# Fitting a nanobody to the helices of Cmr5

An arginine near the target's N-terminus stands out at this site, its long, charged side chain meeting both a leucine and a glutamate of the starting nanobody. The target is Cmr5, a CRISPR type III-B/RAMP module-associated protein from Methanomicrobiales. All structures and changes in binding described here are computed, and none has been checked by measurement.

Target sequence: MPKNNVLTRNQVRAKIAYNLVSSPEAKGDKDYPKLAKKFPALVHTCGLAQAIAFVRAKEGDTGTVYLNHLSSVMGRSRNDLEERSHSALLPEYQRLSLEAIESASWIKRYAEALLKESEP

Starting nanobody: QVQLVESGGGLVQPGGSLRLSCAASGIFLGAYDAGWYRQAPGKQRELVARSPVVGPDEYADSVKGRFTISRDNDKSTVYLQMNSLKPEDTAVYYCNIERALSEDSDGAESWGQGTQVTVSS

Numbering runs sequentially along each chain, not by an antibody scheme. Each variant is built on the running best and compared with it.

## CDR3 and the target's arginines

What does L101->I + D104->S do in CDR3?

Result: The variant is favored by the calculation and becomes the running best. I101 rests against target R9, V12 and R13, as leucine did. S104 touches target D80, where aspartate had put two negative charges close together, and binder D106 gains a hydrogen bond to target S77. Relief of repulsion may help, though the edits are not tested separately.

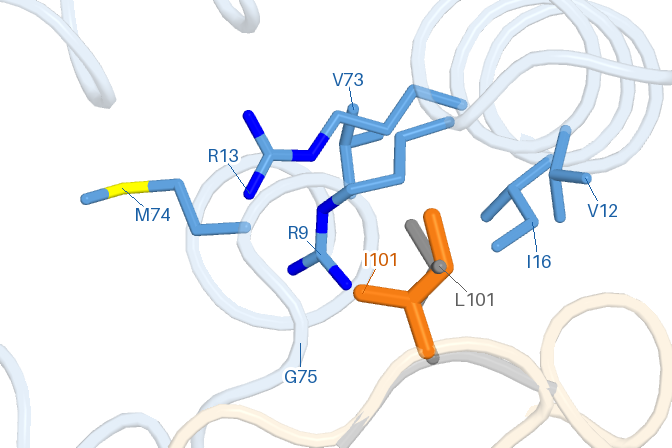
L101->I beside target R9, V12 and R13, with the old side chain gray, the new one orange and target residues blue. Only one of the repeated predictions is pictured each time, with dashes for its possible hydrogen bonds; the text follows the consensus of the predictions, so the two can differ.

## CDR1 and the surface around target N19

How does F28->H fare?

Result: It is a better predicted binder, and H28 is carried forward. Phenylalanine lay against target N19, L20 and S23, whereas histidine keeps only L20. Reduced contact does not explain the gain, though a large phenyl ring may fit this partly polar surface poorly.

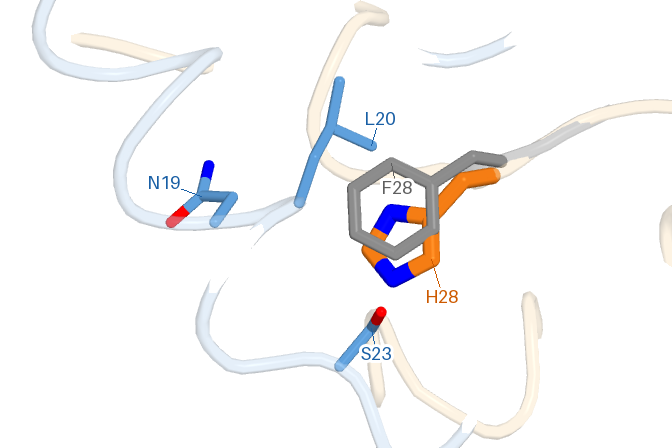
F28->H near target N19, L20 and S23.

What happens when G30->Q adds a side chain?

Result: The edit is predicted to be neutral, so glycine stays. Q30 preserves the backbone hydrogen bond to target N19 and leans on N19 and L20. Binder H28 also reaches target E25 and N68, and binder A31 meets target I16, yet the extra contacts bring no clear advantage.

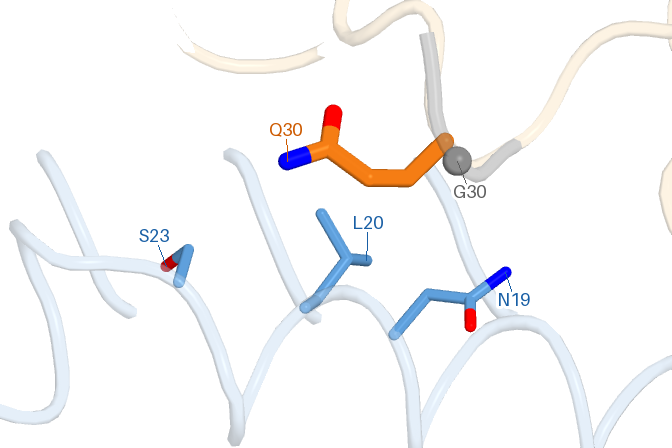
G30->Q beside target N19, L20 and S23.

What about enlarging two neighbors with G30->R + A31->V?

Result: This is expected to be a much weaker binder. R30 keeps the backbone bond and touches target N19 and S23. V31 presses on target I16, L20 and S72, where alanine only grazed I16 and S72. However, binder V53 loses target K15 and framework D74 loses target P24, suggesting that the added bulk disturbs the surrounding fit.

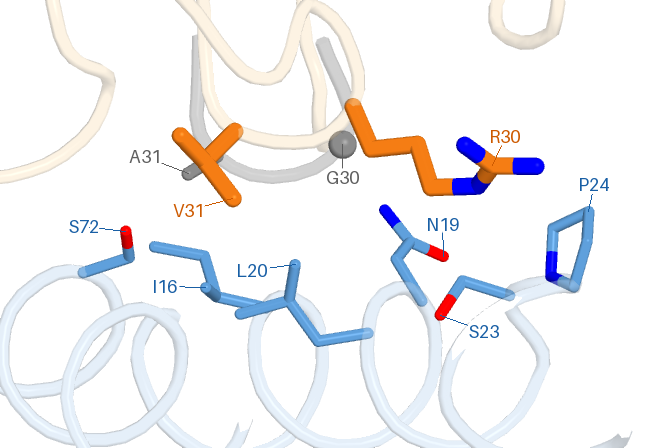
G30->R + A31->V among target I16, N19, L20, S23 and S72.

## The CDR3 loop and its CDR1 neighbor

How does CDR3 respond to I101->P + S104->E?

Result: The pair is strongly disfavored by the calculation. The nanobody shifts on the target, P101 only brushes target V12, and E104 trades target D80 for a salt bridge with target R95. Binder E103 loses its salt bridge to target R13, its backbone bond to G75 and its contact with R76. Either proline's rigidity or the restored negative charge could be responsible.

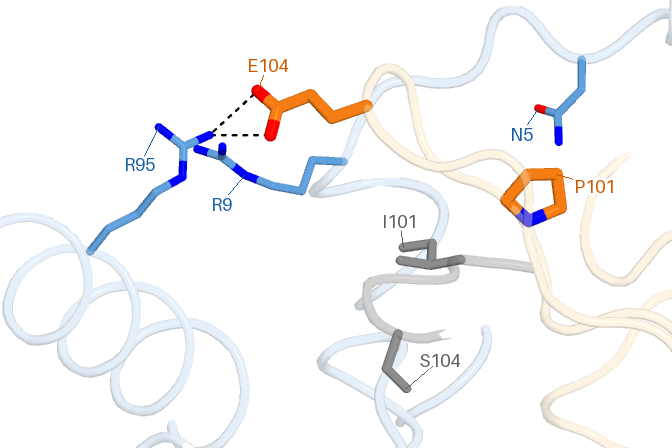
I101->P + S104->E with target N5, R9 and R95, the old binder laid onto the new pose.

What follows from G30->R + S102->Y?

Result: It is a far poorer predicted binder. R30 retains the bond to target N19, adds another to its backbone, and touches L20 and S23. Y102, like serine, scarcely reaches target G75, while binder S104 leaves target D80. These contacts do not readily account for so large a drop.

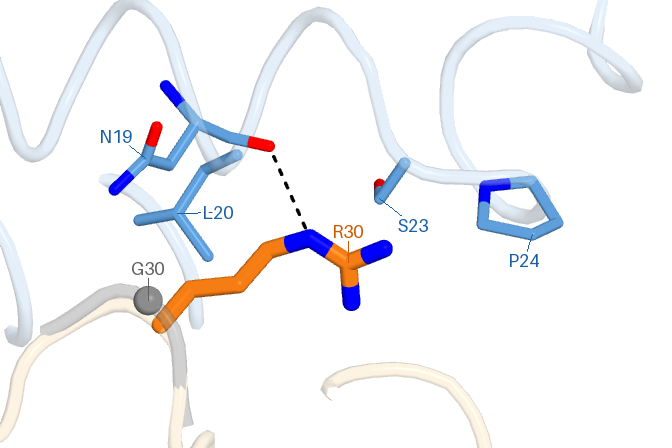
G30->R near target N19, L20, S23 and P24.

What is the effect of smaller side chains, I101->T + S104->G?

Result: The change is predicted to be deleterious. T101 holds target V12 but gives up R9 and R13, and binder E103 loses its bridge to R13. G104 leaves target D80 and just skims R76. Threonine probably offers too little nonpolar surface for the arginines' hydrocarbon stems, although glycine may also loosen the loop.

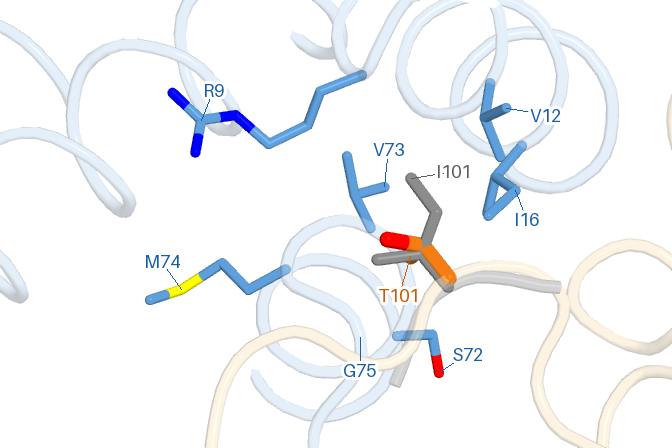
I101->T beside target R9, V12 and I16.

And what of G30->N + I101->Y?

Result: The calculation strongly disfavors it. Y101 keeps isoleucine's partners, extends to target M74 and G75, and hydrogen-bonds to R13. But N30 touches target N19 and L20 without the backbone bond, and the binder's E103, V53 and S104 part from the target's R13, K15 and D80, respectively. The new contacts apparently cannot replace the established ones.

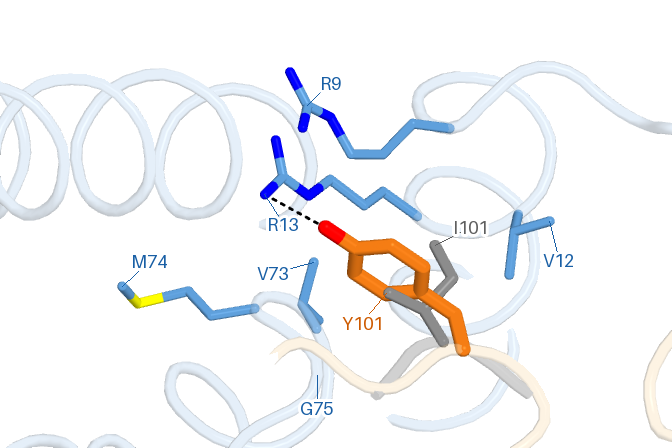
I101->Y among target R9, V12, R13, M74 and G75.

## CDR2 and target K15

What does V54->S + S102->T change?

Result: Predicted binding is about the same, and neither edit is kept. S54 stays on target K15 but lets go of L7, while T102 remains marginal to target G75. Binder S104 gains hydrogen bonds to the backbone of target G75 and S77, which may offset the lost nonpolar contact.

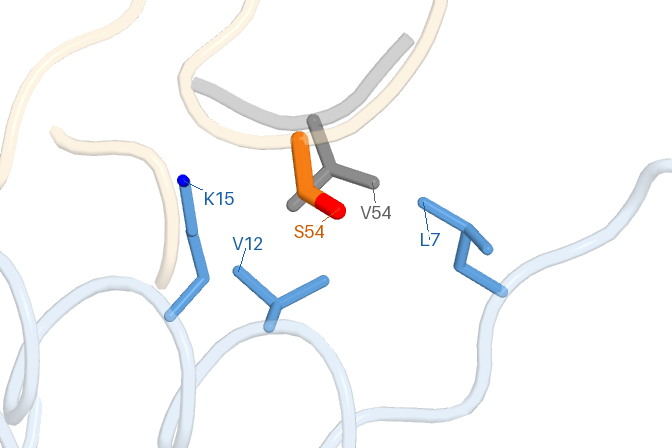
V54->S near target L7, V12 and K15.

How do two leucines, V53->L + S104->L, compare?

Result: The variant is expected to be a much weaker binder. L53 adds target I16 to valine's contact with K15. L104 still meets target D80, but binder D106 loses its bond to target S77. A greasy side chain beside a carboxylate is a plausible liability, though crowding at position 53 is also possible.

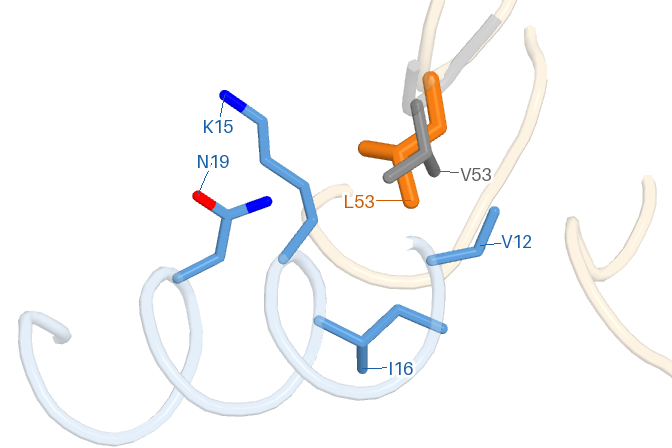
V53->L beside target V12, K15, I16 and N19.

## The CDR1 and CDR3 sides of the site

Where does H28->R + G30->I lead?

Result: It is predicted to be strongly deleterious. R28 exchanges contact with target L20 for a salt bridge to E25. I30 lies against target N19 and L20 but lacks the backbone bond, perhaps because a branched residue restricts the loop. Contacts with target K15, P24 and D80 also disappear.

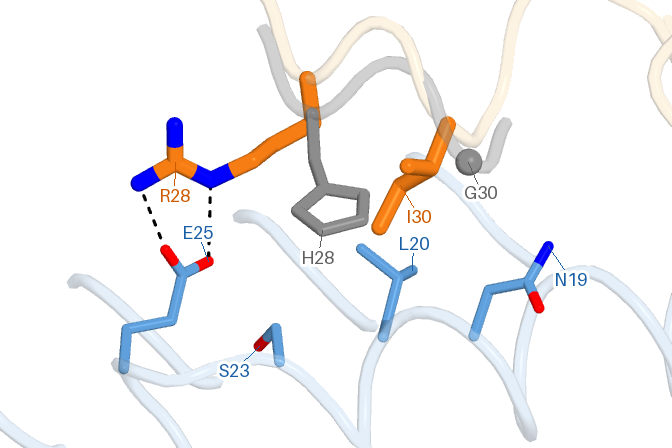
H28->R + G30->I near target N19, L20, S23 and E25.

How does the binder fare with R99->W + S102->N?

Result: It is a poorer predicted binder. Binder R99 lay along target G75 and R76, whereas tryptophan reaches only R76. N102 still hardly touches G75. A flexible side chain may follow this target loop better than a rigid ring, but neither edit is isolated.

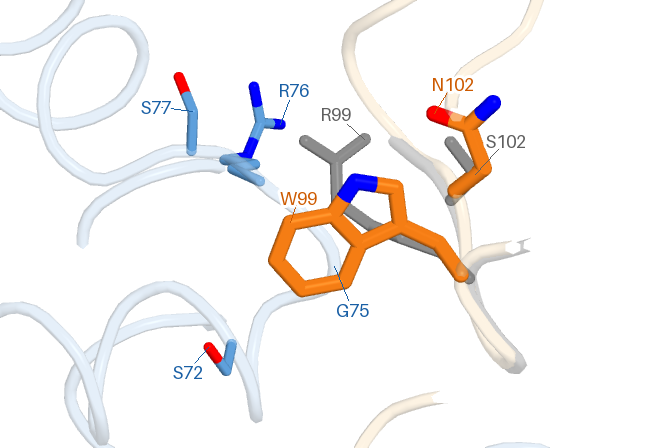
R99->W + S102->N alongside target G75, R76 and S77.

What comes of H28->L + D57->P?

Result: This is expected to be a stronger binder, and both edits join the running best. L28 keeps histidine's contact with target L20 and adds N68 and H69, while binder A31 settles against target I16. Binder position 57 has no lasting target contact before or after. Leucine's fit is the visible explanation, although proline could help by stiffening CDR2.

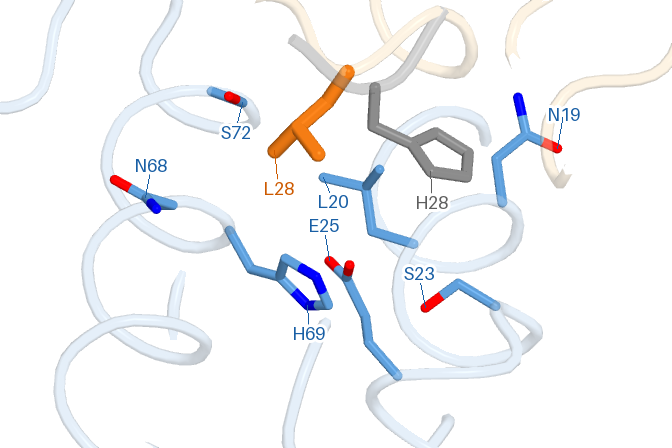
H28->L among target L20, N68 and H69.

What does the calculation make of G30->T + E98->W?

Result: The pair is strongly disfavored. T30 touches target N19 and L20 and hydrogen-bonds to N19, but glycine's backbone bond is gone, as is binder V53's contact with target K15. Binder position 98 stays out of steady contact, so any effect there is presumably indirect.

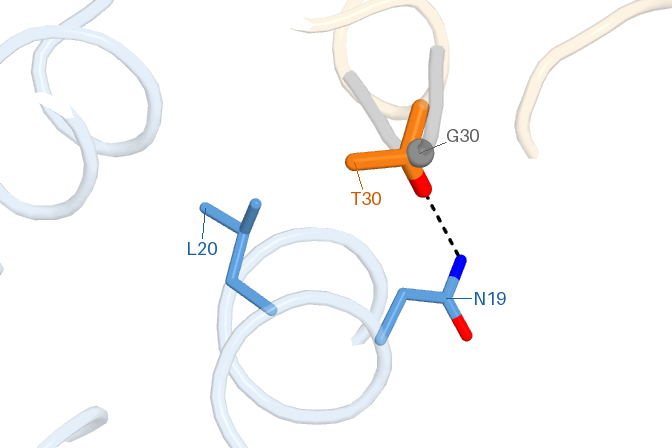
G30->T beside target N19 and L20.

What happens when I101->A + E103->D shortens two CDR3 side chains?

Result: The change is predicted to be deleterious. A101 only grazes the target surface that isoleucine covered. D103 keeps the salt bridge to target R9 but loses R13, R76 and the backbone bond to G75. Binder R99 gains a bond to target R76's backbone, while binder D106 loses target S77. Both replacements seem too short.

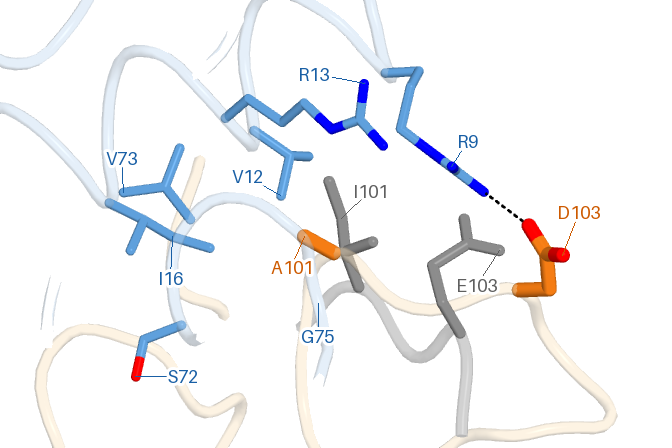
I101->A + E103->D near target R9, V12, R13 and G75.

## What Cmr5 asks of a binder

The overall best carries F28->L + D57->P + L101->I + D104->S. It is a far better predicted binder than the start, with a confidently modelled interface.

Final sequence: QVQLVESGGGLVQPGGSLRLSCAASGILLGAYDAGWYRQAPGKQRELVARSPVVGPPEYADSVKGRFTISRDNDKSTVYLQMNSLKPEDTAVYYCNIERAISESSDGAESWGQGTQVTVSS

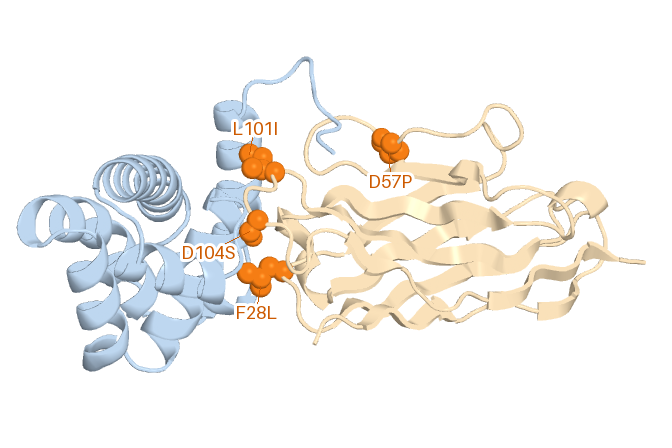
The final complex, with the target pale blue, the binder pale orange and side chains that differ from the start as orange spheres.

In CDR3, the predictions favor a medium aliphatic side chain at 101, against target R9, V12 and R13, and a glutamate at 103 that bridges both arginines and bonds to G75 through its backbone. They favor small, neutral serine at 104 beside target D80, with binder R99 and D106 holding the target loop from G75 to S77.

In CDR1, they favor leucine at 28 against target L20, N68 and H69, glycine at 30 bonding to N19 (glutamine is tolerated), and alanine at 31 against I16. The binder's V53 and V54 cover target K15, and its D74 meets P24.

The changes to avoid, all judged from paired edits, are shrinking 101 or 103, proline or tyrosine at 101, acidic or greasy residues at 104, and arginine, asparagine or beta-branched residues at 30. Added contacts alone are a poor guide to predicted binding here, especially when they displace existing ones.